# Minibinder substitutions against Endonuclease I

The target is Endonuclease I from an Elusimicrobiota bacterium.

Target sequence: MPKNMGGYDYLKAKKFMFSKADNTGCGGRPGVVAFYSQVCVAGNSEYGADYGERGDLNGDGYSDNSMNAEHIWPQGYFNSAYPMKADLHHLAPTFLTPNGMRGSYPFGMAGDAVYATSAGSILSTDGEFEPADAVKGNVARAMLYFVTRYHDRNIDDGMDYREFWTERISMFLRWNRQDPPDAAERRRNDLIETYQGNRNPYVDDPSLAERVGEAAFSRY

Starting binder sequence: SRERRREVLLTVLRFLAEGIDNTDDPEKASKKAKEFLEKIRGLPEYEEVLRKIEEIMERFERRRRARQ

The two are predicted to dock like this:
Amino acid sequence: MPKNMGGYDYLKAKKFMFSKADNTGCGGRPGVVAFYSQVCVAGNSEYGADYGERGDLNGDGYSDNSMNAEHIWPQGYFNSAYPMKADLHHLAPTFLTPNGMRGSYPFGMAGDAVYATSAGSILSTDGEFEPADAVKGNVARAMLYFVTRYHDRNIDDGMDYREFWTERISMFLRWNRQDPPDAAERRRNDLIETYQGNRNPYVDDPSLAERVGEAAFSRY
Amino acid sequence: SRERRREVLLTVLRFLAEGIDNTDDPEKASKKAKEFLEKIRGLPEYEEVLRKIEEIMERFERRRRARQ
Repeated sequence: MPKNMGGYDYLKAKKFMFSKADNTGCGGRPGVVAFYSQVCVAGNSEYGADYGERGDLNGDGYSDNSMNAEHIWPQGYFNSAYPMKADLHHLAPTFLTPNGMRGSYPFGMAGDAVYATSAGSILSTDGEFEPADAVKGNVARAMLYFVTRYHDRNIDDGMDYREFWTERISMFLRWNRQDPPDAAERRRNDLIETYQGNRNPYVDDPSLAERVGEAAFSRY
Repeated sequence: SRERRREVLLTVLRFLAEGIDNTDDPEKASKKAKEFLEKIRGLPEYEEVLRKIEEIMERFERRRRARQ
């Protein structure tokens, strides 16, 4: 019997992420695809520590022995407050190095690369993080969801909100159009609903973000 | 901004240092360190972090020698 604790128990949310929501399989075996690296690590563990990169499989010059959860909206900007900290709709499994390289930098289109994975996630010298093409839509839908749900909370502590969010809305709308939800993301939405009782509506209806529109998102 | 670029350089240096300390593939780590140095060589912030870069490279060479 699943417990509906998604908003208030970060450790349980991560366990669900690794063993269920993001355990999409590696070639017929259970496994988790690291978000920014697009490397699949076989396993059916609840623990990120059991999903290690053996050698530099993602091509970034580092070998990570575990995954953790990426907060797509960085948790420092909401002071690690609940329910934002544990909301699976903006968490993703990632190797430690790409997670740390993303840090709290805004998403953007990188003009150069001081760090990159072979899947195409890039940190630029100007401090913009470009996610791999394979997850640009996932990032966009998570960012649009987060602001839709949490715009009335303290989510911009210590941050230039205009630079981080407002100026990038058109980019996120473009990413959503170019990289629509796939079956794995739709199934993820179903599973998260069974865990925490809510859905990301931008995954269910890819046209919704456009109908809401940049002007409305700018007011959030 | 210049402050943002300096922060990015220090972020990458931290992970290079951690990678050197924890690598099981020192030749790949060396390649990535050299690629990083080439990318930053033209940046005005390079001089501000040069001493930290030198420290990382010295640590890396000690580890490489210890493995030979």

All structures and binding outcomes here were computed, and none was measured in an assay.

## V8A

Judged against the starting design, V8A conferred diminished predicted binding. In the binder's helix 1, V8 had rested against target Y105, L123 and T125, and the mutant could not be placed reliably on the target. Alanine was probably too small to fill that space. V8 was kept.

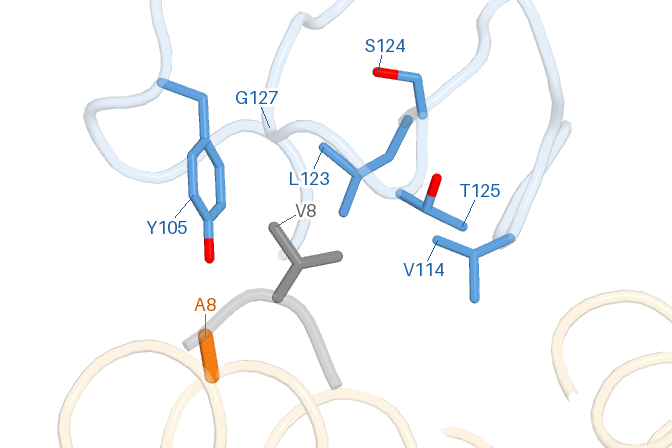
V8A overlaid on the earlier pose near target Y105, L123 and T125, with the old side chain gray, the new one orange and target residues blue. Only one of the repeated predictions is pictured each time, with dashes for its possible hydrogen bonds; the text counts only contacts that most of the models share.

## K32M and F36V

With K32M and F36V applied, binding was expected to weaken. In helix 2, K32 had lain against target G61 and F36 against target V114; the mutant's placement was uncertain. Losing either the charge or the aromatic bulk could have been responsible, and neither substitution was kept.

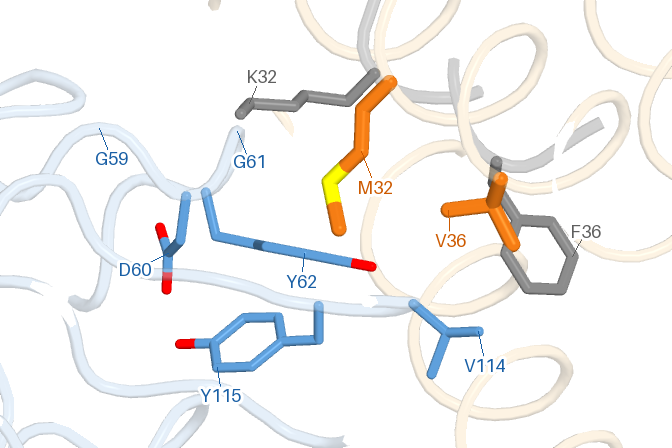
K32M and F36V near target G61, Y62 and V114.

## I20S

I20S seemed to hurt predicted binding. I20, in helix 1, had made no consistent contact with the target, so the contacts did not explain the result or the mutant's unsettled pose. A small polar residue may have supported the binder's own fold less well. I20 stayed.

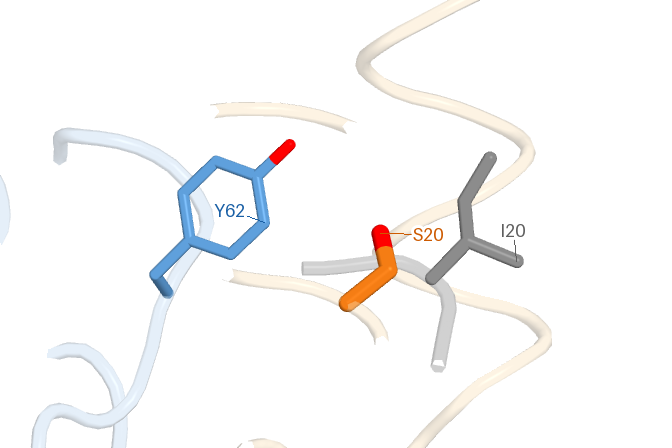
I20S with target Y62.

## L43D

Relative to the starting design, L43D made the modelled interaction weaker. L43, in a binder loop, had only grazed target T125, and no dependable pose emerged for the mutant. Aspartate may have been a poor substitute for a nonpolar side chain at this edge of the interface. It was dropped.

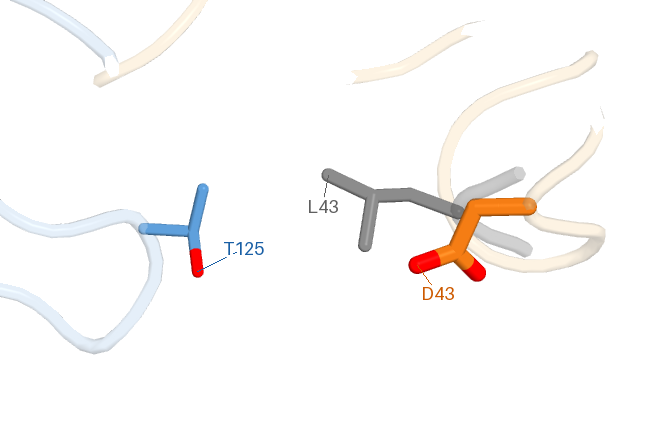
L43D overlaid on the earlier pose beside target T125.

## E7S

The computed effect of E7S on binding was favorable. E7, in helix 1, had just brushed target Y105, whereas S7 hydrogen-bonded to it through both backbone and side chain. The short hydroxyl side chain apparently suited this tyrosine better than a long, charged one. This mutant became the best design so far.

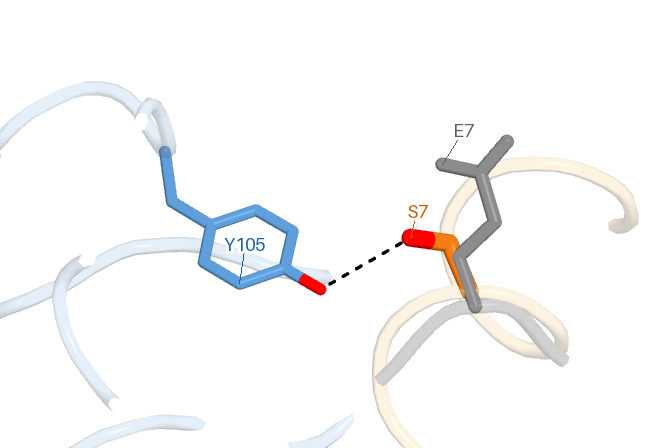
E7S beside target Y105.

## F15M and K32I

Judged against the best design so far, F15M with K32I greatly diminished predicted binding. F15, in helix 1, had covered target T97, G100 and M101, while K32 had touched target G61. The mutant had no trustworthy pose. A flat ring plausibly fitted the surface over G100 better than flexible methionine, but the two effects could not be separated. Both were discarded.

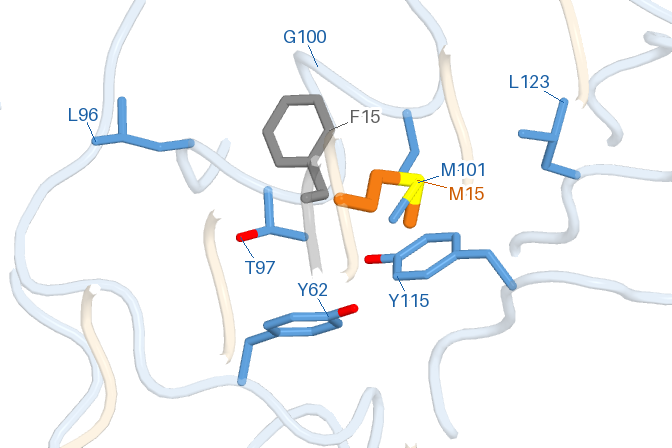
F15M overlaid on the earlier pose near target T97, G100 and M101.

## K31E

With K31E applied, binding was expected to remain about the same. Neither lysine nor glutamate at this helix 2 position touched the target consistently, which probably explained why reversing the charge mattered so little. It was not carried forward.

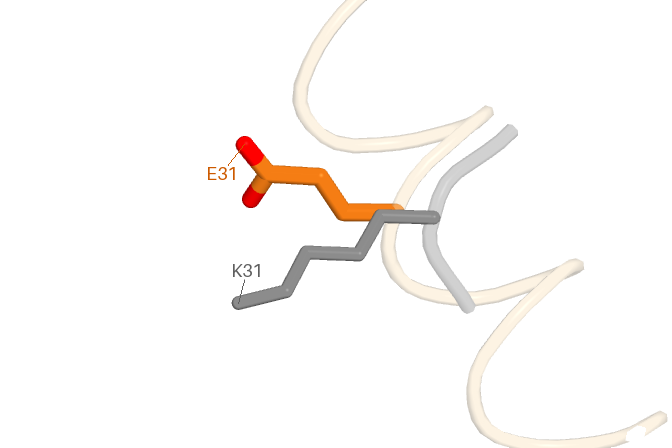
K31E, with no target residue near enough to draw.

## K28A

K28A seemed not to matter for predicted binding. K28, in helix 2, had formed a salt bridge with target D56 and leaned on target G61, and alanine kept neither contact. Exposed salt bridges often contribute little because water competes for both charges, which may have applied here. K28 was retained.

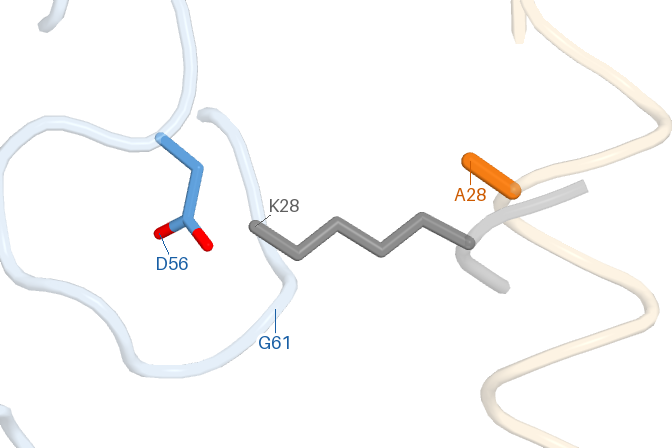
K28A with target D56 and G61.

## R4E

Relative to the best design so far, R4E made the modelled interaction much weaker. R4, in helix 1, had lain along target Y105, P106 and G127, hydrogen-bonded to the G127 backbone and formed a salt bridge with target E163. The mutant could not be positioned with confidence. Glutamate presumably replaced attraction to E163 with repulsion, and it was rejected.

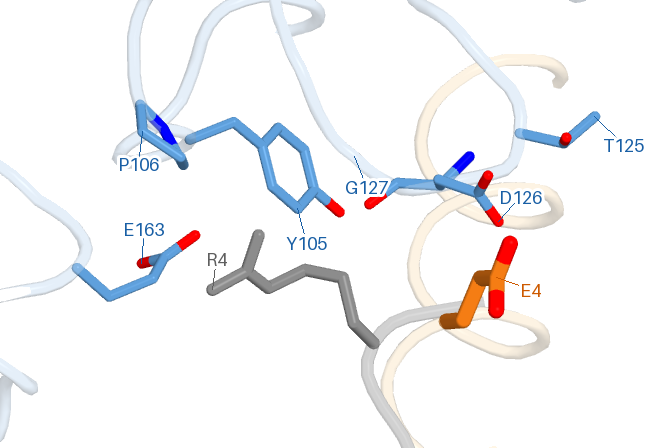
R4E overlaid on the earlier pose near target Y105, P106, G127 and E163.

## R4F

The computed effect of R4F was strongly unfavorable, and the mutant's pose was again uncertain. Phenylalanine offered a nonpolar surface but could neither pair with target E163 nor donate a side-chain hydrogen bond to target G127. Bulk alone appeared insufficient, so R4 stayed.

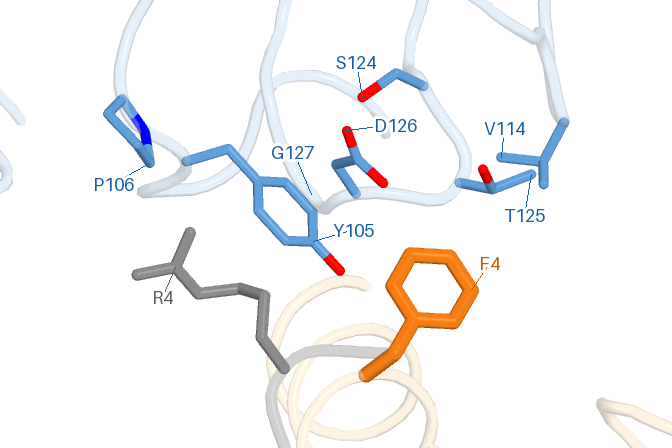
R4F near target Y105, P106 and G127.

## K34E and L50K

Judged against the best design so far, K34E with L50K greatly improved predicted binding. Neither position 34 in helix 2 nor position 50 in helix 3 had steady target contact before or after. Elsewhere, binder K32 gained a hydrogen bond to the target G61 backbone and binder K39 settled against target V114. The salt bridges from binder R5 to target D126 and binder K28 to target D56 were lost.

The effect was presumably indirect, perhaps through a shift in the binder's helices, and neither substitution could be credited alone. Both were carried forward into the new best design so far.

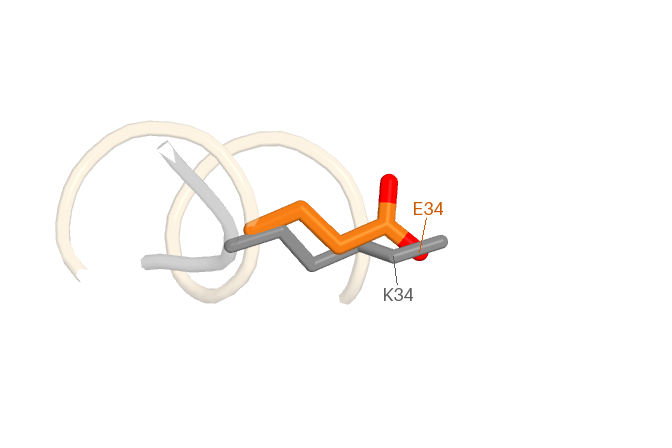
K34E, with no target residue within drawing range.

## R4W

With R4W applied, binding was expected to weaken sharply. Tryptophan preserved arginine's contacts with target Y105, P106 and G127 and hydrogen-bonded to target E163. However, the salt bridge and the hydrogen bond to the G127 backbone were gone. Together with R4E and R4F, this suggested that the site needed arginine's positive charge and hydrogen-bond donors as well as its surface. R4 was kept.

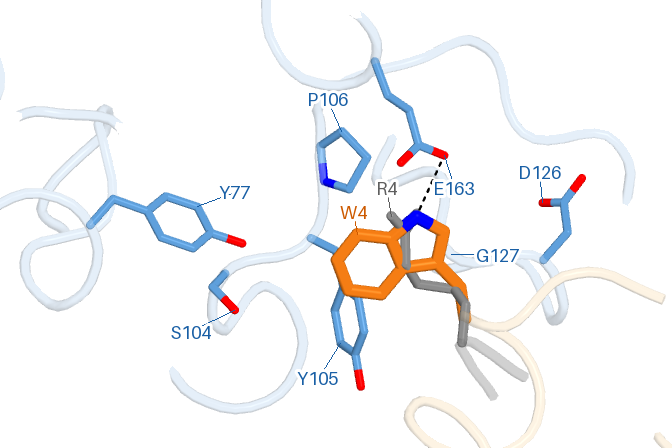
R4W with target Y105, P106, G127 and E163.

## T11I

T11I seemed to hurt predicted binding severely. T11, in helix 1, had rested on target M101 and hydrogen-bonded to target Y105, whereas isoleucine only skimmed target G100 and Y105. The pose shifted, R4 lost its contacts with target Y105 and P106, and S7 lost its backbone hydrogen bond to Y105. Replacing the hydroxyl with a larger nonpolar group probably unseated this stretch of helix. T11 remained.

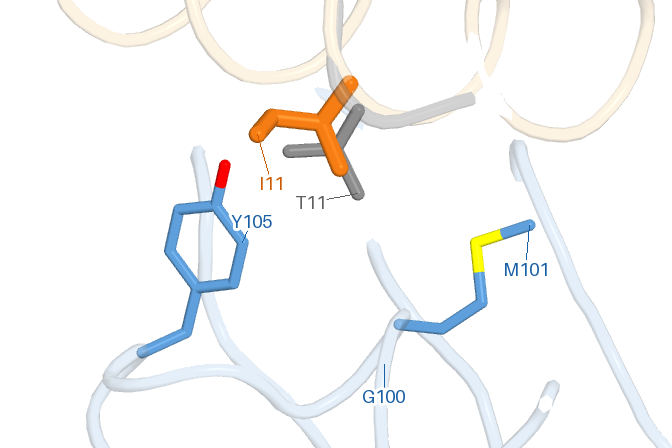
T11I with target G100, M101 and Y105.

## K32W and L43D

Relative to the best design so far, K32W with L43D made the modelled interaction much weaker. K32's hydrogen bond to the target G61 backbone gave way to a glancing tryptophan contact. L43 had by now been nestled against target T125, and aspartate lost that contact. L43D had already been unfavorable alone in the starting design, so K32W's share was unclear. Neither was kept.

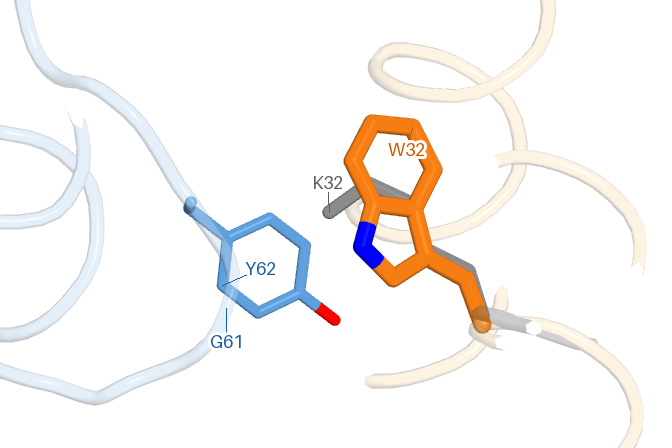
K32W near target G61 and Y62.

## G19F

The computed effect of G19F was favorable. G19, in helix 1, had scarcely reached target Y62, whereas phenylalanine sat against it, and binder K32 also gained contact with Y62. The ring probably filled open space beside the tyrosine, and replacing glycine may also have steadied the helix. G19F was kept.

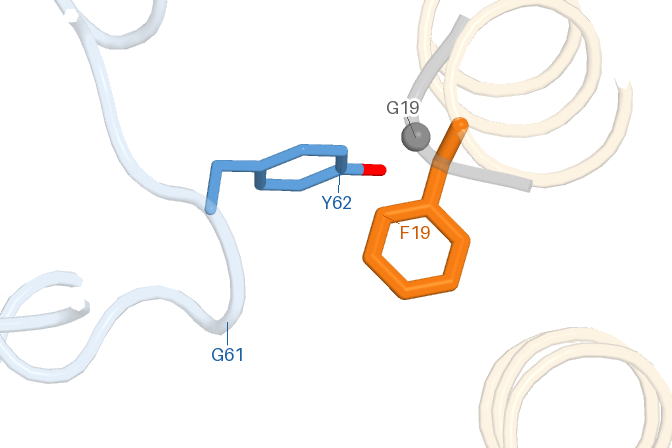
G19F with target G61 and Y62.

## Final design

The best design overall carried E7S, G19F, K34E and L50K. Its predicted binding was far better than that of the starting design, and its interface was modelled with confidence.

Final binder sequence: SRERRRSVLLTVLRFLAEFIDNTDDPEKASKKAEEFLEKIRGLPEYEEVKRKIEEIMERFERRRRARQ

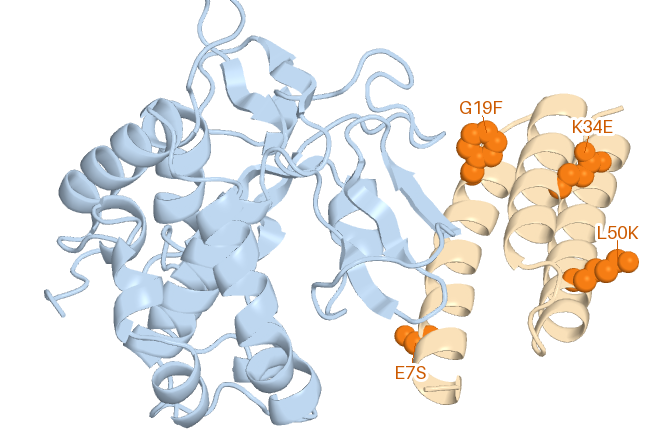
The final complex, with the target pale blue, the binder pale orange and side chains that differ from the start as orange spheres.

## What the predictions favored

The predictions favored an interface carried mainly by helix 1. They called for arginine at binder position 4 to pair with target E163, even with target R168 nearby, and for small hydroxyl residues at 7 and 11 to hydrogen-bond to target Y105. Valine at 8 suited target Y105, L123 and T125, and phenylalanine at 19 suited target Y62.

Binder F15 covered target Y62, T97, G100 and M101, K32 hydrogen-bonded to the target G61 backbone, and F36 met target V114, though these three were only changed in pairs. Binder L43 lay against target T125. The untested V12 and K39 also touched V114.

The predictions argued against acidic or aromatic residues at 4, alanine at 8, isoleucine at 11, serine at 20 and aspartate at 43. The charges at 28 and 31 mattered little, while the pair E34 and K50 was favored despite lying away from the target.